# Fitting a nanobody to the helices of a kinesin light chain

A binder has to solve two chemical problems at once on this stretch of a kinesin light chain from Leotiomyceta. The helices present hydrophobic side chains, which favor burial, right beside glutamates and arginines, which are costly to bury without a polar partner.

The target sequence, possibly a single domain of the protein: METRKKKLGVDHPDTLLSMNNLACTWEEQGKVAEALCLQTECVRRCQHVFKPDHPHFRTILATLEKWEAEHPDVNIALRLENVSLKPGGV

The starting nanobody, 115 residues long: QVQLQESGGGLVQAGGSLRLSCAVSGITFLRIKMYWYRQAPGKQRELVAIILSSGTTDYADSAKGRFTISRDNTKNTVYLQMDNLKPEDTAVYYCNAEIYGEDYWGQGTQVTVSS

Backbone model:
Amino acid sequence: METRKKKLGVDHPDTLLSMNNLACTWEEQGKVAEALCLQTECVRRCQHVFKPDHPHFRTILATLEKWEAEHPDVNIALRLENVSLKPGGV
Amino acid sequence: QVQLQESGGGLVQAGGSLRLSCAVSGITFLRIKMYWYRQAPGKQRELVAIILSSGTTDYADSAKGRFTISRDNTKNTVYLQMDNLKPEDTAVYYCNAEIYGEDYWGQGTQVTVSS
């Protein structure tokens, strides 16, 4: 019961749409790195909430792809700062 | 399921060339960002090259001018062309795919450059 309430609140469509709206606000304010990070997380979670052809998911994904294409240097810089190494690689 | 398979590693003399390949399956290849990393014995894994879904590339300073990352969207494969190899390029090379904020790793391929 607790798990369902927590999962529903975190992955609820309204929550994901609010994340997209916030990311768009940040992008409009010139906070591109923050917007890319938030939108990437939004897309990751949307994969578990929406079917791939759902209009909301397609719109959210298209926005992320647009920003990545417009800001390739910011995207690369974020990757360099947040590189994740798998433990098996050590 | 997502699978990354590296190939093309081996032993090469200094000044030689190798082309590494990373075949990707189980994922939408056109939307992925691809990376090559390497790890030499006793060292931390380091980024070597980046290719974004758009085709934009970037390289670590140690690779610039010698290594070229590319992708073939018809074969779902990413390449690392390594030219003018040096003994310090000896390492296990890993391909890494990122899509929707998720990372997938290959098992690695050994590159050994003899002097």

Numbering runs sequentially along each chain and follows no antibody scheme. Nothing was measured in a lab: every structure was predicted, and each effect was judged from the computed interface. At each step, a script made substitutions in the working design, the best nanobody so far, and the variant was compared with it.

## CDR1 and the target's E65

The first step, R31→H, left the modelled interaction about as strong as before. The arginine had formed a salt bridge with the target's E65 and rested against L61. Histidine touched both and hydrogen-bonded to E65 in a shifted pose, suggesting that a full positive charge was dispensable here. The working design kept R31.

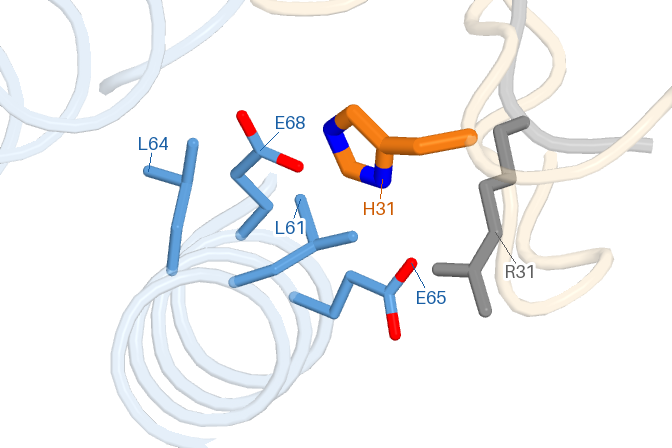
R31→H near the target's L61, L64, E65 and E68, with the old side chain gray, the new one orange and target residues blue. Dashes in these pictures mark polar contacts in a single prediction; only those that persist from model to model count as bonds in the text.

## CDR3 between the target's arginines

With D103→P, the modelled interaction got weaker. The aspartate had paired with the target's R79, and the variant could not be placed with confidence. Proline removes the charge and restricts the backbone, either of which might have mattered. It was not kept.

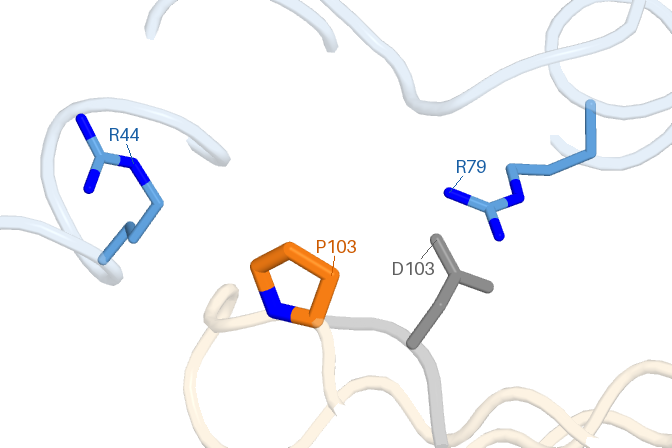
D103→P with the target's R44 and R79.

N96→H + Y100→W made the modelled interaction much weaker. The nanobody's N96 had hydrogen-bonded to the target's R79, while Y100 lay against V43, Q47 and L61. Both replacements were bulkier and may have crowded the interface, but no reliable pose emerged to show it. The pair was dropped.

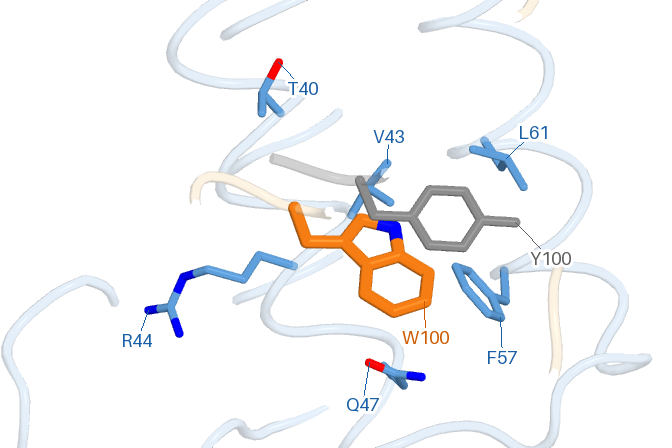
Y100→W among the target's T40, V43, R44, Q47, F57 and L61.

The modelled interaction weakened with E98→D + E102→V, which was also discarded. The nanobody's E98 had made a salt bridge to the target's R79, and E102 had leaned on R44. Shortening one acid and removing the other plausibly suited these arginines poorly, though the variant's placement was too uncertain to tell.

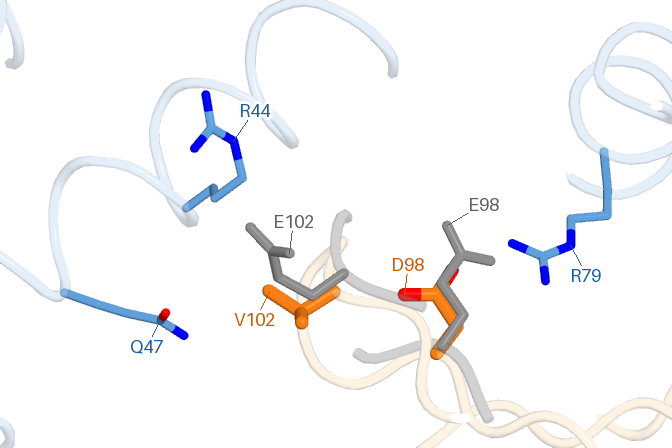
E102→V and E98→D near the target's R44, Q47 and R79.

## Around the target's E68, N75 and R79

K33→Y + D58→N strengthened the modelled interaction and became the working design. The lysine had formed a salt bridge with the target's E68 and a hydrogen bond with N75. Tyrosine hydrogen-bonded to both and also lay against R79, a natural partner for an aromatic ring. The nanobody's N58 kept the old contact with the target's I76 and added L80, hydrophobic neighbors that may suit a neutral amide better than an acid. Meanwhile, the nanobody's N96 and D103 switched from the target's R79 to K86. Neither substitution could be credited alone.

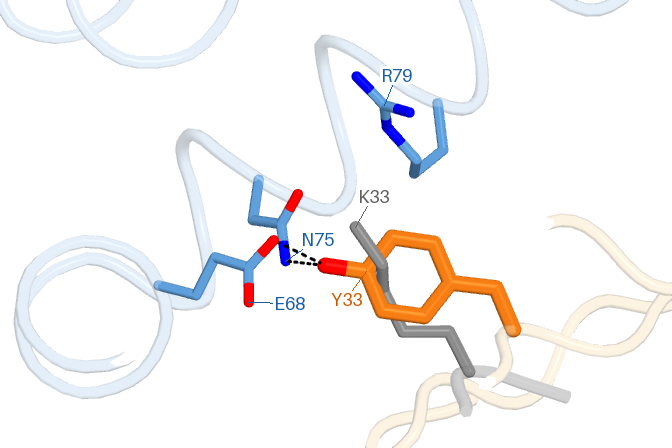
K33→Y with the target's E68, N75 and R79.

Y33→H + D103→V gave a weaker modelled interaction. The shorter histidine held the bond to the target's E68 but lost N75 and R79. Valine gave up the aspartate's salt bridge to the target's K86 and found no lasting partner. Either loss could have contributed, and the working design stayed as it was.

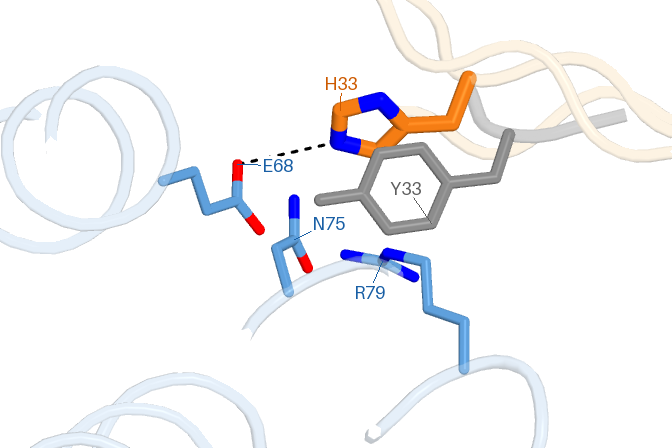
Y33→H beside the target's E68, N75 and R79.

After Y33→K + D103→N, the modelled interaction was weaker too. Lysine recovered its salt bridge to the target's E68, without tyrosine's contacts to N75 and R79. Asparagine traded the salt bridge with K86 for a hydrogen bond to R79, and the nanobody's Y37 and N96 returned to that arginine. This partial return to the starting arrangement was set aside.

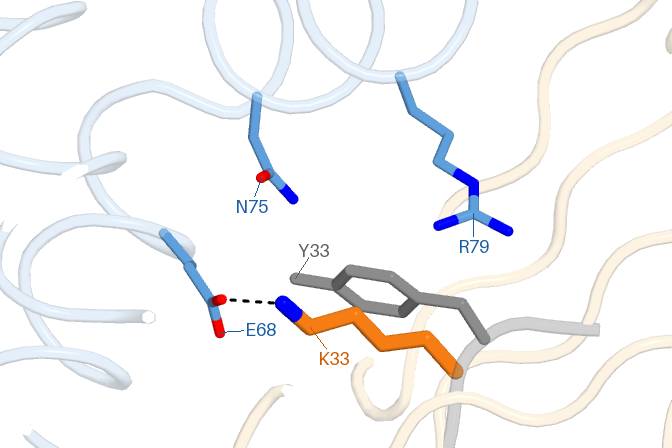
Y33→K and the target's E68, N75 and R79.

## Hydrophobic patches and CDR3's acids

L52→F + Y100→F weakened the modelled interaction sharply and left no trustworthy pose. The nanobody's L52 had rested on the target's I76. Y100 had covered V43, L61 and L64 and hydrogen-bonded to E65. Phenylalanine added bulk at one position and removed a hydroxyl at the other, and their effects could not be separated. Neither was kept.

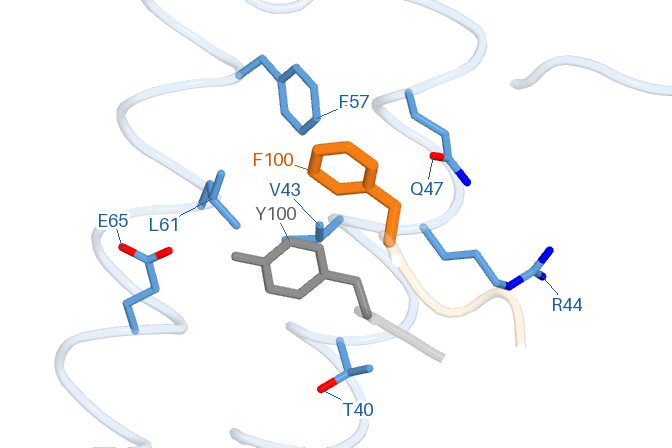
Y100→F among the target's T40, V43, R44, Q47, F57, L61 and E65.

E98→D, this time alone, made the modelled interaction weaker. Glutamate had bridged to both R79 and K86 on the target, whereas aspartate reached only K86. The nanobody's Y33 also lost its bond to the target's N75, and Y100 its bond to E65. Since the charge was unchanged, the missing methylene, and with it reach, was the likely cause. E98 stayed.

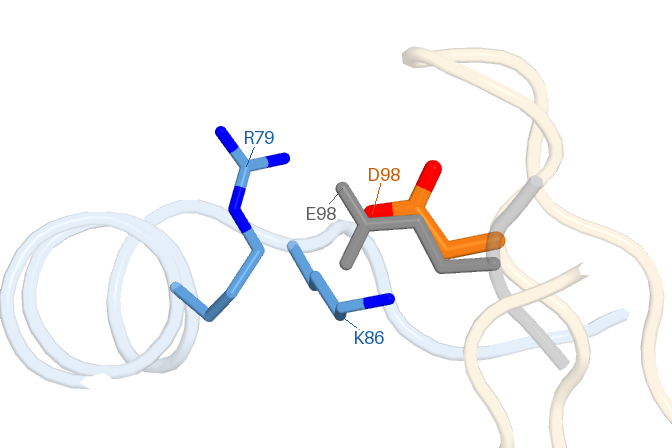
E98→D with the target's R79 and K86.

The modelled interaction also got weaker with R31→G + E98→D. Glycine gave up the salt bridge to the target's E65, and aspartate exchanged its bridges to R79 and K86 for a hydrogen bond to N82. The pose moved, bringing the nanobody's T28 onto the target's Q47 and taking Y100 off V43 and L61. E98→D had already hurt alone, so glycine's share was unclear. The pair was rejected.

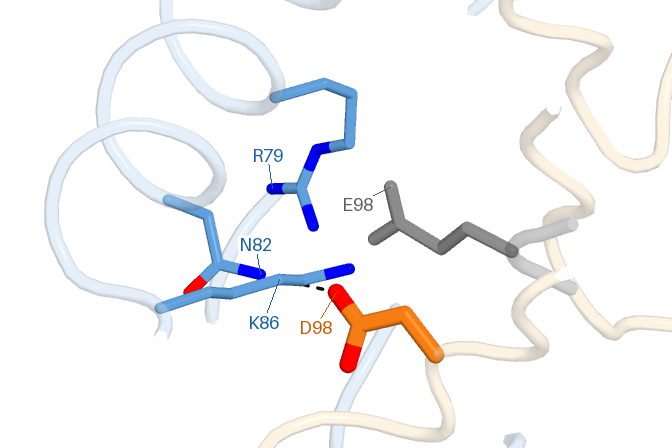
E98→D near the target's R79, N82 and K86.

Y35→Q + L52→M produced a far weaker modelled interaction and was dropped. The nanobody's Y35 had lain against the target's K86, and L52 against I76. Replacing a ring and a branched side chain with flexible ones may have loosened the fit, but there was no dependable pose to check.

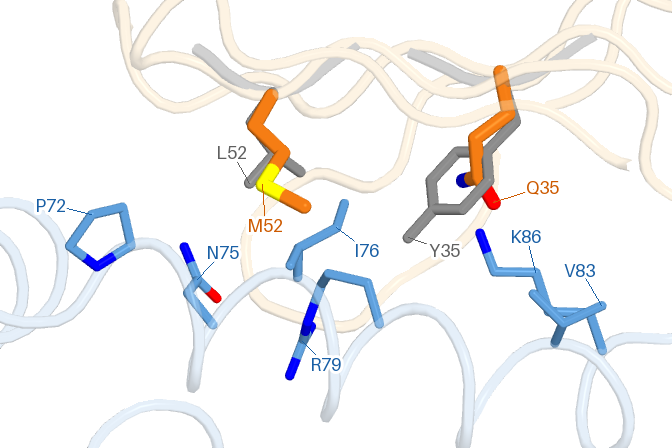
L52→M and Y35→Q, with the variant laid onto the earlier design's pose, near the target's P72, N75, I76, R79, V83 and K86.

## The edges of the interface

With R31→H + I32→A, the modelled interaction got stronger, and both were carried forward. Histidine again replaced the salt bridge to the target's E65 with a hydrogen bond. Position 32 had no persistent target contact before or after, and the nanobody's Y100 lost its contacts with the target's L64 and E65. The contacts did not explain the gain. Alanine may have altered the loop's shape, but it was never tried alone.

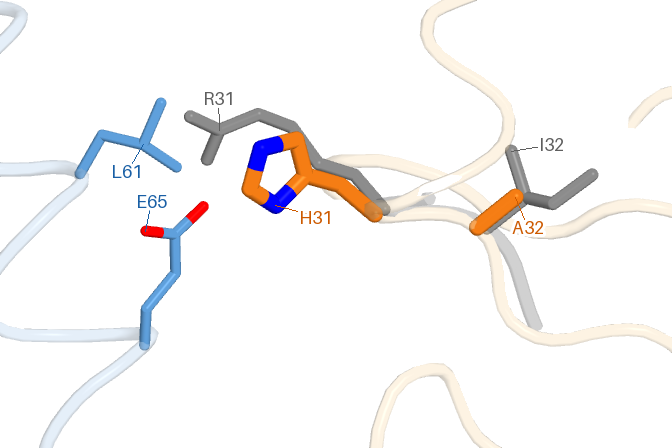
R31→H and I32→A near the target's L61 and E65.

G101→E + D103→Y strengthened the modelled interaction further and entered the working design. Glycine had only grazed the target's T40 and R44, while glutamate settled against T40. Tyrosine surrendered the salt bridge to K86 and merely brushed N82 and K86. Elsewhere, the nanobody's H31 gained contact with the target's L61, Y37 moved from V83 and K86 to G89, and L52 reached R79. The benefit may have come from this wider resettling.

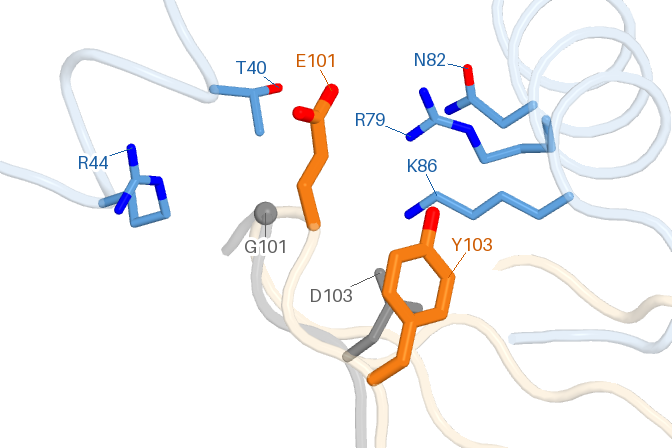
G101→E and D103→Y with the target's T40, R44, R79, N82 and K86.

Y103→L made no appreciable difference to the modelled interaction. Leucine skimmed the target's G89, as tyrosine had skimmed N82 and K86, so the ring seemed to contribute little by then. The working design retained Y103.

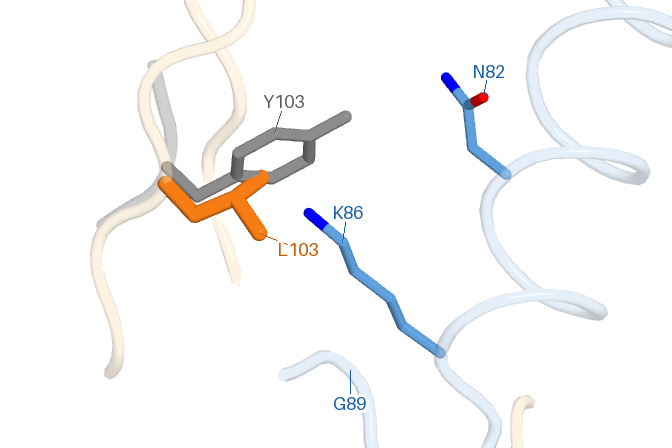
Y103→L near the target's N82, K86 and G89.

## Across the three CDRs

The modelled interaction became much weaker with Y35→D + Y100→W, and the pair was discarded. The nanobody's Y35 had only lightly touched the target's R79 and V83, but Y100 had nestled against V43, R44, Q47 and L61. The variant had no credible pose. Tryptophan may have been too large, although aspartate could also have disturbed the nanobody's own packing.

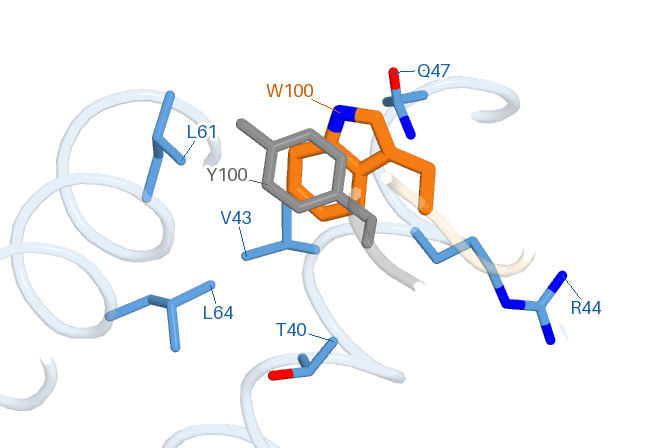
Y100→W, with the variant laid onto the earlier design's pose, among the target's T40, V43, R44, Q47, L61 and L64.

S53→N gave a stronger modelled interaction and was kept. Serine had scarcely reached the target's E68, whereas the longer asparagine hydrogen-bonded to it. As the only substitution in this step, it earned the credit, probably by giving that carboxylate another donor.

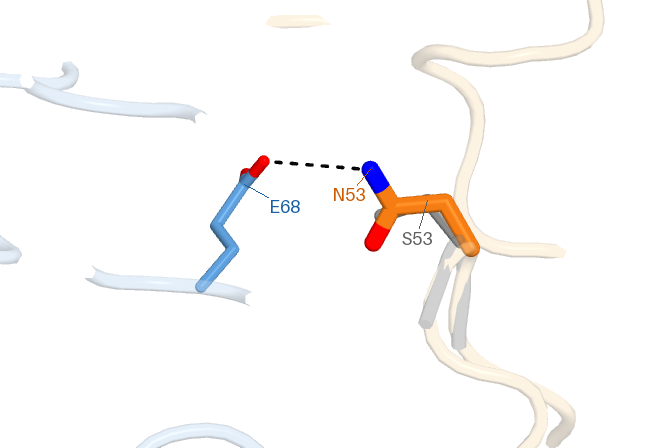
S53→N beside the target's E68.

## The whole interface

The best design overall carried R31→H + I32→A + K33→Y + S53→N + D58→N + G101→E + D103→Y. Its modelled interaction was far stronger than the starting nanobody's, and its interface was predicted with confidence.

The final sequence: QVQLQESGGGLVQAGGSLRLSCAVSGITFLHAYMYWYRQAPGKQRELVAIILNSGTTNYADSAKGRFTISRDNTKNTVYLQMDNLKPEDTAVYYCNAEIYEEYYWGQGTQVTVSS

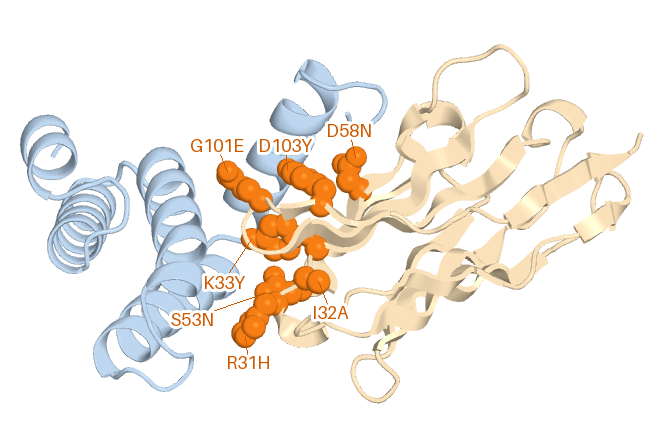
The final complex, with the target pale blue, the nanobody pale orange and the side chains that differ from the start shown as orange spheres.

## What this target wants

The predictions favored neutral hydrogen-bond donors facing the target's glutamates: the nanobody's H31 at E65, and Y33 and N53 at E68. Y33 also reached the target's N75 and lay against R79. For that arginine, they favored an acid with the reach of glutamate at position 98.

Hydrophobic contacts surrounded this polar center. The nanobody's Y100 covered the target's V43, L61 and L64 and touched R44 and Q47. On the other side, the nanobody's I50, L52 and N58 shared the target's I76 and L80, with T56 on P72 and L47 on V83. The nanobody's E101 rested on the target's T40, though close to the like-charged E41. Position 103 accepted tyrosine or leucine in the later design.

The clearest things to avoid were aspartate at 98 and, in the starting design, proline at 103. Every variant that replaced the nanobody's Y35, L52 or Y100 had a much weaker predicted interaction. Those substitutions always came in pairs, so the predictions favored keeping these residues without showing that each was essential.